# Designing an antibody Fv against a Xanthomonas DUF1311 protein

A tyrosine on a loop between two helices marks this site on the target, a DUF1311 domain-containing protein from Xanthomonas. All structures and outcomes described here are computed predictions, unverified by measurement.

Target sequence: MRARRDIALAVLLTPPGLAEAACTIPAEVDPEHHAGFCALPQEIRAFVARQDVCTHFAGEEPYAAARRRELETAMAKYCDGNEATWATLRAKYRQNPLRDAWLDRYGEDAGLDVP

Starting Fv: VH: EVQLVQSGPELKKPGASVKVSCKASGYNFAFSLINWVRQAPGQGLEWMGWIEVYESKPTYADDFKGRFVFSLDTSVSTAYLQISSLKAEDTAVYYCERFNTPPNWGQGTLVTVSS VL: DIQVTQSPSSLSASVGDRVTITCITSTDVEDWLNWYQQKPGKVPKLLISGGSTLQPGVPSRFSGSGSGTDFTLTISSLQPEDVATYYCLQGLKFPFTFGQGTKVEIK

Predicted structure:
Amino acid sequence: MRARRDIALAVLLTPPGLAEAACTIPAEVDPEHHAGFCALPQEIRAFVARQDVCTHFAGEEPYAAARRRELETAMAKYCDGNEATWATLRAKYRQNPLRDAWLDRYGEDAGLDVP
Amino acid sequence: EVQLVQSGPELKKPGASVKVSCKASGYNFAFSLINWVRQAPGQGLEWMGWIEVYESKPTYADDFKGRFVFSLDTSVSTAYLQISSLKAEDTAVYYCERFNTPPNWGQGTLVTVSS
Amino acid sequence: DIQVTQSPSSLSASVGDRVTITCITSTDVEDWLNWYQQKPGKVPKLLISGGSTLQPGVPSRFSGSGSGTDFTLTISSLQPEDVATYYCLQGLKFPFTFGQGTKVEIK
């Protein structure tokens, strides 16, 4: 359950009073997910960044055995707990039509809406 | 459209340092695995190691631990090979190669070390 | 280190000939063996991965076989554009090691 605590802690650690004029989209976020990203709550942005990392490592085809082992470690690091966090986010934002629609499209694109 | 463009040839004296650049374009550099491969004049290929970009994690072949350093500048999508305390036997073409299907190769950088 | 011994060091053959190049590894590398082609003055190109998997855009006259310690690259009908040095690479254990190369020429 570390992802839920990390997301909540990240929101709480955002310095109050910093005048951020523009959102910087993390490099790990797939360009297909950039539209509307900066309007999302921080916990959704953090989840999308983490899930996009998971998706990239899970999709790599290793050409060396040592790389296969590295990918297994990376997938554990960036994928573990994501299904539970996803379910929590979908439940939390179900009553927000704009957020729910964004999450619905993201879940389809990322392959997360498998019961 | 994926390209790896390396810096130009270098002529150096023994004891100097050199930094070879490998600028990537046409894909998301954040998820690169960059190999470095050496080829001395008239000789075969030698694997030097690789760097995984997202976690900035280098792995070196034993013969290249020490004087050879892999580094990154992700803001300009560039990988670097730095060689310190240059020796005559460091004279070679140095290739960067993106680990992918199919892989992409830089054009090579000739480093010549002579008094 | 896993030693990779490639044979022959060079060969000369006629257009249309069947050409075979072998790699012997000092220990079992399963199927973690790649074949590369380097044409004169060009960068290396991956032909075969995993012992036998032909890469996209590589002509079907190229094939790879073997596993464990004994691997073969075959060119079923040598063409003039196949003049190159061929290398194998084991990818099971660090450090990854290349064979010393096989130079292929046309008679």

Numbering runs sequentially along each chain, without an antibody numbering scheme. Each mutant is compared with the parent sequence, meaning the best design so far.

## Heavy-chain Asn28Leu and Trp50Leu

What happens with leucine at these CDR-H1 and CDR-H2 positions?

Result: The pair is predicted to be deleterious. Heavy-chain Asn28 hydrogen-bonds to the target's Ala27 backbone, and Trp50 rests against target Ala64, Arg67 and Glu70. Leucine offers neither an amide nor a broad ring, but the mutant cannot be placed reliably, so the cause is uncertain.

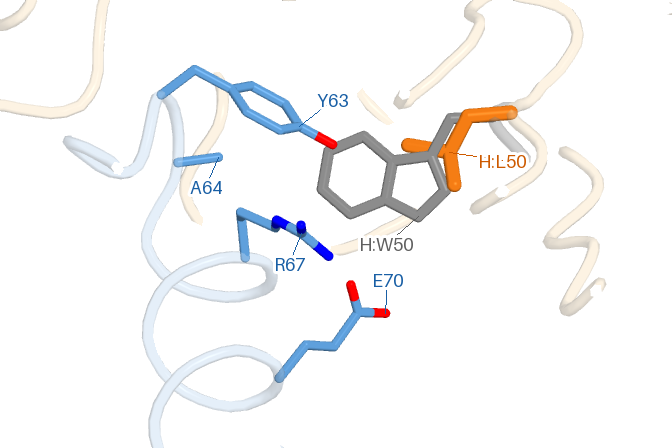
Heavy-chain Trp50Leu, with the old side chain gray, the new one orange, and target Tyr63, Ala64, Arg67 and Glu70 blue. Here and below, any dashes link polar atoms that lie close in one sampled model; the discussion ignores those that don't recur across predictions.

## Light-chain Asn34Asp and Ser49Gly

How do an added charge and a framework glycine fare?

Result: A much weaker binder is expected. Light-chain Ser49 lies against target Tyr63, which Asn34 grazes. The mutant's binding geometry is uncertain, though burying a charge or removing support beside that ring could be costly.

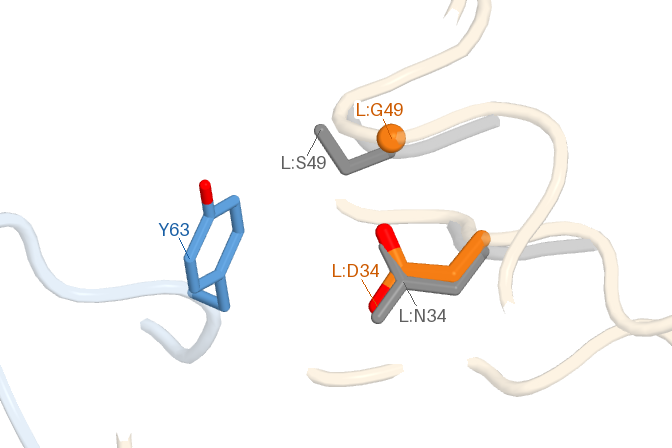
Light-chain Asn34Asp and Ser49Gly near target Tyr63, with the mutant overlaid on the parent's pose.

## Light-chain Leu92Gly and Phe96Leu

What follows from shrinking two CDR-L3 side chains?

Result: The pair is predicted to be strongly beneficial, and this mutant becomes the parent sequence. Light-chain Phe96 contacts target Ala64 and Ala66, whereas Leu96 meets Tyr63 and Ala64. Light-chain position 92 only skims the target either way. Light-chain Trp32 gains target Pro62 while contacts elsewhere lapse, suggesting that the loop settles differently.

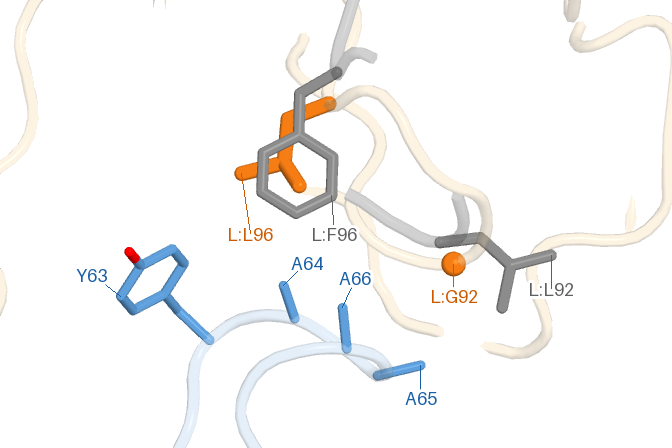
Light-chain Phe96Leu and Leu92Gly beside target Tyr63 through Ala66.

## Light-chain Trp32Asn

What does a small amide do in place of this CDR-L1 ring?

Result: The substitution is predicted to be strongly deleterious. Tryptophan spans target Pro62 through Ala65, plus Arg68. Asparagine reaches only Ala65, and its hydrogen bond to that backbone apparently cannot replace so much packing.

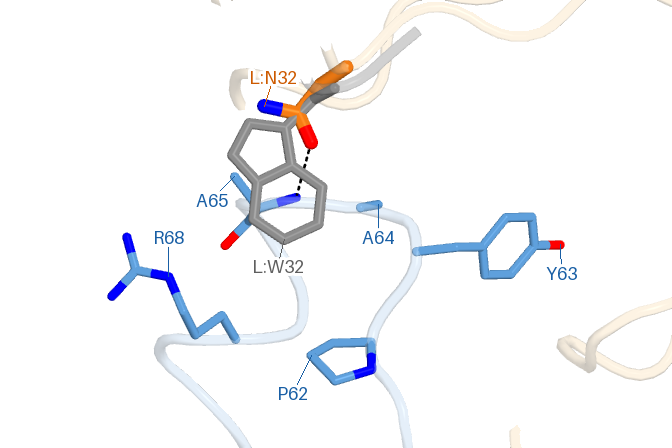
Light-chain Trp32Asn with target Pro62 through Ala65 and Arg68.

## Heavy-chain Leu33Glu

How does an acid fare in CDR-H1?

Result: This mutant is expected to be a weaker binder. Leucine lies against target Arg67. Glutamate forms a salt bridge with that arginine but also approaches target Glu60, so repulsion and the cost of shedding water may outweigh the attraction.

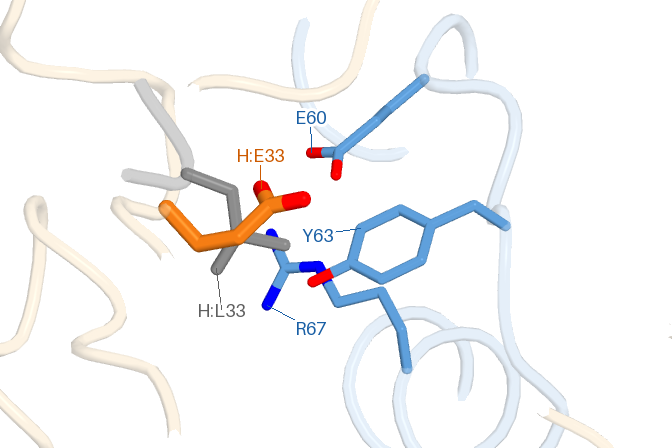
Heavy-chain Leu33Glu among target Glu60, Tyr63 and Arg67.

## Heavy-chain Glu55Asp and light-chain Gly91Pro

What comes of pairing a shorter acid with a rigid proline?

Result: Together they are predicted to be deleterious. Heavy-chain Glu55 forms a salt bridge with target Lys77 and a hydrogen bond with Tyr78, and aspartate keeps neither. Light-chain Pro91 retains glycine's backbone hydrogen bond to target Ala65 and adds contact with Ala64. The acid's lost reach is a plausible cause, though proline may contribute.

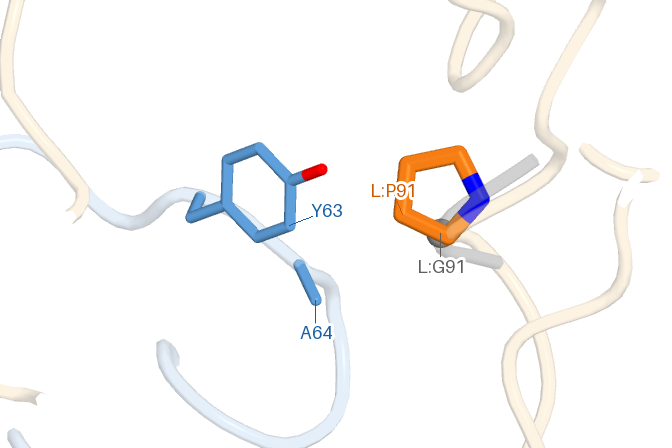
Light-chain Gly91Pro beside target Tyr63 and Ala64.

## Light-chain Leu96Phe

What if phenylalanine returns while light-chain Gly92 stays?

Result: The reversal is expected to give a much weaker binder. The ring trades target Tyr63 for Ala66, and heavy-chain Trp50 loses target Ala64. This isolates light-chain Leu96 as important, probably because its smaller, branched shape fits the loop better.

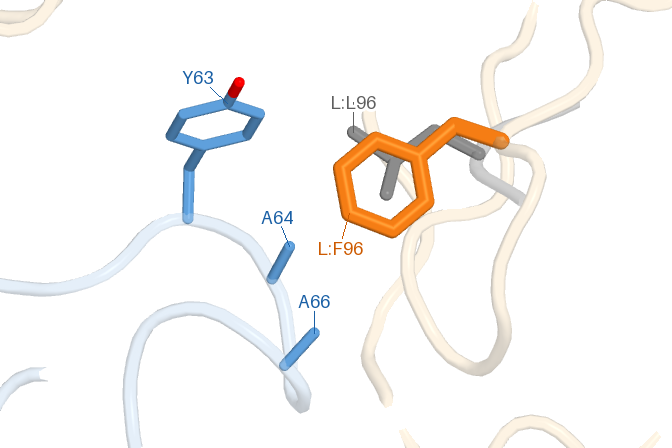
Light-chain Leu96Phe with target Tyr63, Ala64 and Ala66.

## Light-chain Gly91Phe

How does the interface respond to a ring replacing glycine?

Result: A strongly deleterious effect is predicted. Phenylalanine reaches target Tyr63, but its backbone hydrogen bond shifts from target Ala65 to Ala64, which light-chain Leu96 no longer touches. The bulk seems to displace the loop.

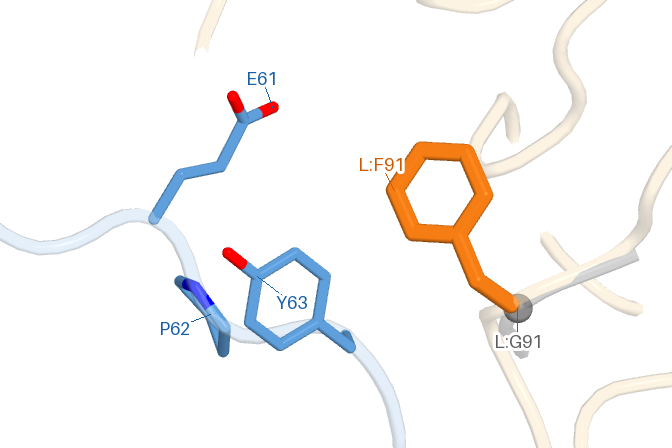
Light-chain Gly91Phe near target Glu61, Pro62 and Tyr63, with the parent overlaid on the mutant's pose.

## Heavy-chain Glu52Asn and Tyr54Phe

What happens when CDR-H2 sheds a charge and a hydroxyl?

Result: A stronger binder is expected, and both substitutions enter the parent sequence. Heavy-chain Glu52 contacts target Phe57, while Asn52 just brushes Arg67 and Glu70. Heavy-chain Phe54 leaves target Glu28 but keeps Val53, Phe57 and Tyr78. Less charge and polarity may suit this hydrophobic patch, although neither substitution is tested alone.

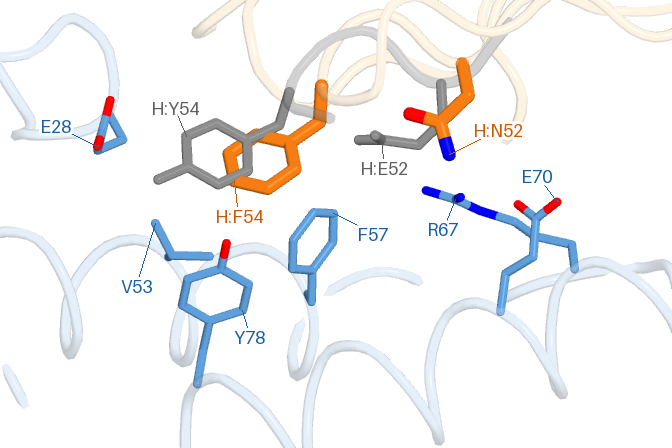
Heavy-chain Tyr54Phe and Glu52Asn with target Glu28, Val53, Phe57, Arg67, Glu70 and Tyr78.

## Heavy-chain Thr101Pro

What does proline do at this CDR-H3 position?

Result: It is predicted to be beneficial and is carried forward. Threonine touches target Glu61 and hydrogen-bonds to its backbone, whereas proline nestles against Glu61 and Tyr63. Heavy-chain Asn100 and Asn52 gain hydrogen bonds to target Glu60 and Glu70, respectively, while others to Tyr63 disappear. Proline may hold CDR-H3 in a complementary shape.

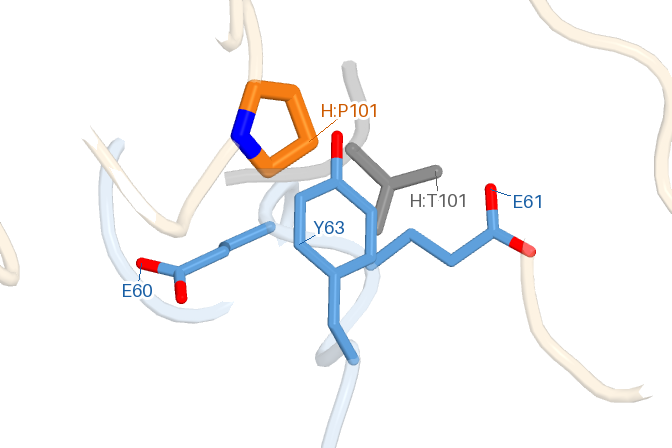
Heavy-chain Thr101Pro near target Glu60, Glu61 and Tyr63, with the parent overlaid on the mutant's pose.

## Heavy-chain Pro103Ser

What if a nearby proline becomes serine?

Result: The substitution is predicted to be neutral and is not kept. Both residues contact target Tyr63. Serine adds a hydrogen bond to it through its own backbone, perhaps offset by greater flexibility.

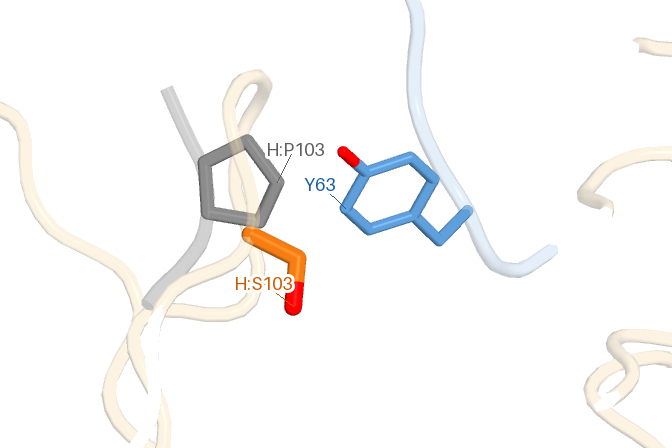
Heavy-chain Pro103Ser beside target Tyr63.

## Heavy-chain Phe99Tyr and light-chain Phe94Leu

How do replacements for these two phenylalanines fare?

Result: The mutant is expected to be a weaker binder. Heavy-chain Tyr99 keeps target Tyr63, adds Pro62 and Arg67, and hydrogen-bonds to the Tyr63 and Ala64 backbone. Light-chain Leu94 still meets target Ala66. However, light-chain Asn34 loses its bond to the target's Tyr63 backbone, so the new hydroxyl may be displacing an existing partner.

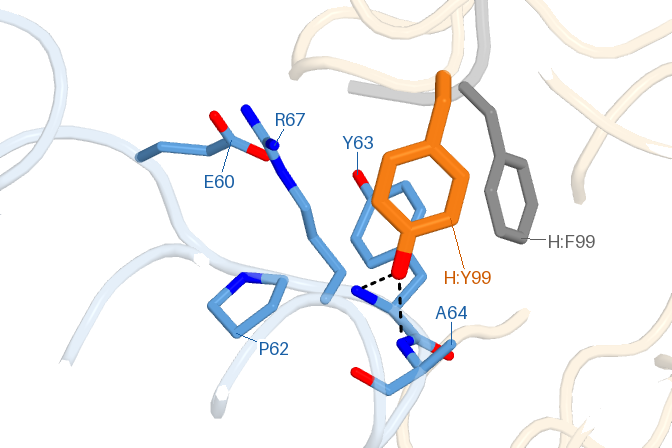
Heavy-chain Phe99Tyr among target Glu60, Pro62, Tyr63, Ala64 and Arg67.

## Heavy-chain Asn100Gly

What is the effect of glycine here in CDR-H3?

Result: It is predicted to be deleterious. Asparagine hydrogen-bonds to target Glu60, which glycine hardly reaches. Heavy-chain Pro101 and light-chain Asn34 also lose interactions with target Tyr63, consistent with a looser fit.

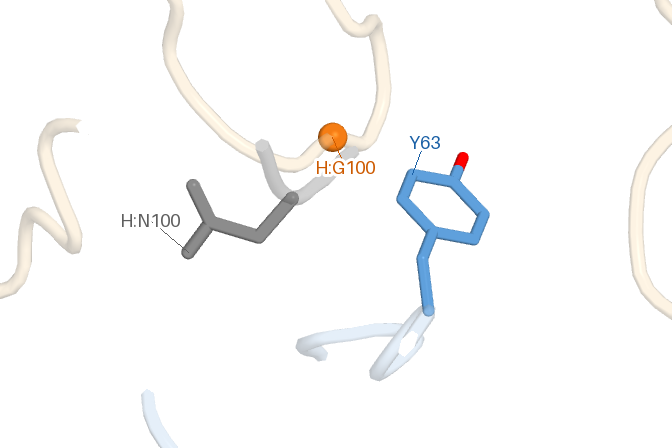
Heavy-chain Asn100Gly near target Tyr63, with the parent overlaid on the mutant's pose.

## Light-chain Ser49His and Phe94Leu

What happens when this leucine accompanies a framework histidine?

Result: The pair is predicted to be neutral, and the parent sequence stays. Light-chain His49 keeps target Tyr63 and adds Glu61, Leu94 keeps target Ala66, and light-chain Leu96 loses target Ala64. This hints, without proof, that heavy-chain Phe99Tyr causes the earlier setback.

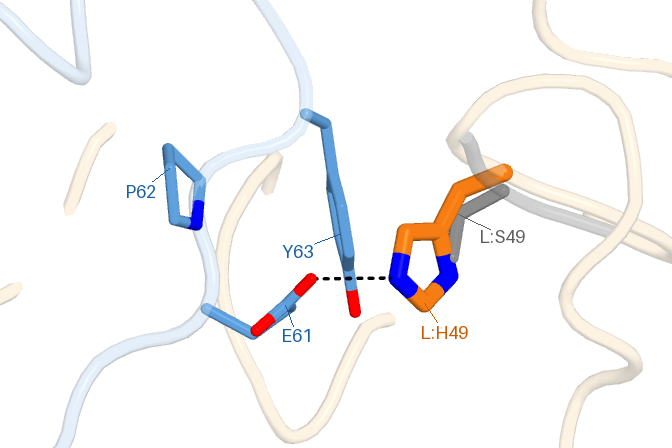
Light-chain Ser49His beside target Glu61, Pro62 and Tyr63.

## Heavy-chain Tyr27Ser and Leu33Asp

How does CDR-H1 respond to serine and a short acid?

Result: A weaker binder is expected. Heavy-chain Tyr27 grazes target His56, whereas Ser27 meets Pro31, and heavy-chain Asn28 loses its bond to target Ala27. Heavy-chain Asp33 adds a salt bridge to target Arg67 but sits near Glu70. Repulsion may again matter, though either substitution could be responsible.

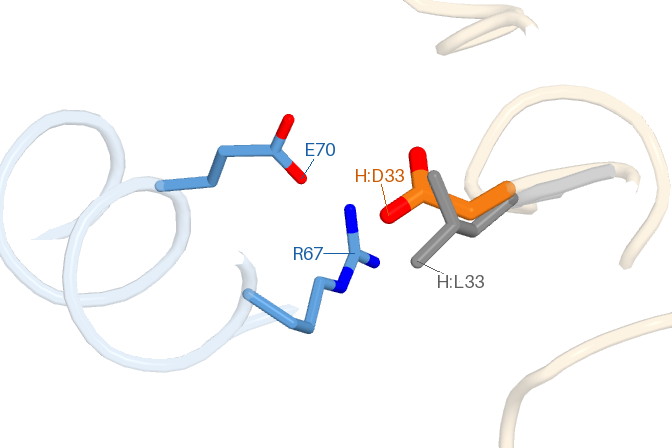
Heavy-chain Leu33Asp with target Arg67 and Glu70.

## Light-chain Gly92Tyr

What does a large aromatic do at this CDR-L3 position?

Result: The substitution is predicted to be neutral and is not adopted. Like glycine, tyrosine only skims target Ala65, suggesting that the side chain lies mostly outside the interface.

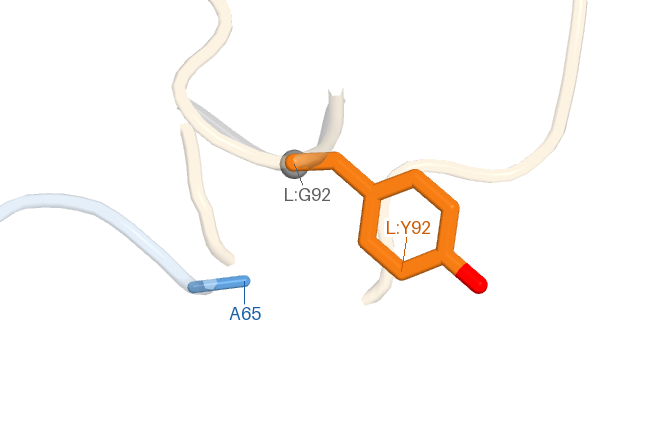
Light-chain Gly92Tyr near target Ala65.

## The final design

The best design carries heavy-chain Glu52Asn, Tyr54Phe and Thr101Pro with light-chain Leu92Gly and Phe96Leu. It is expected to be a much stronger binder than the starting Fv, and its interface is modelled with confidence.

Final Fv: VH: EVQLVQSGPELKKPGASVKVSCKASGYNFAFSLINWVRQAPGQGLEWMGWINVFESKPTYADDFKGRFVFSLDTSVSTAYLQISSLKAEDTAVYYCERFNPPPNWGQGTLVTVSS VL: DIQVTQSPSSLSASVGDRVTITCITSTDVEDWLNWYQQKPGKVPKLLISGGSTLQPGVPSRFSGSGSGTDFTLTISSLQPEDVATYYCLQGGKFPLTFGQGTKVEIK

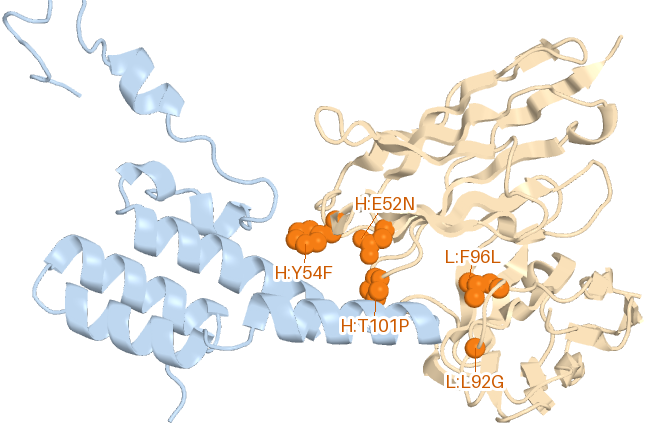
The final complex, with the target pale blue, the binder pale orange and the changed side chains as orange spheres.

## What this target wants from a binder

The predictions favor a close fit around the target's Tyr63 and the alanines that follow it. On the light chain, that means a broad aromatic at 32, glycine at 91 and leucine rather than phenylalanine at 96, while 92 is permissive. On the heavy chain, they favor a hydrogen-bonding asparagine at 100 for target Glu60 and a rigid proline at 101.

Along the helices, heavy-chain Phe31 and Phe54 cover target Val53 and Phe57, while heavy-chain Leu33 and Trp50 lie against target Arg67. Paired substitutions give more tentative support to heavy-chain Trp50, uncharged Asn52, Phe54, long-reaching Glu55 and Phe99, and to uncharged light-chain Asn34.

The predictions argue against shrinking light-chain Trp32, crowding light-chain position 91, or placing an acid at heavy-chain 33, where a salt bridge to target Arg67 also brings a target glutamate close.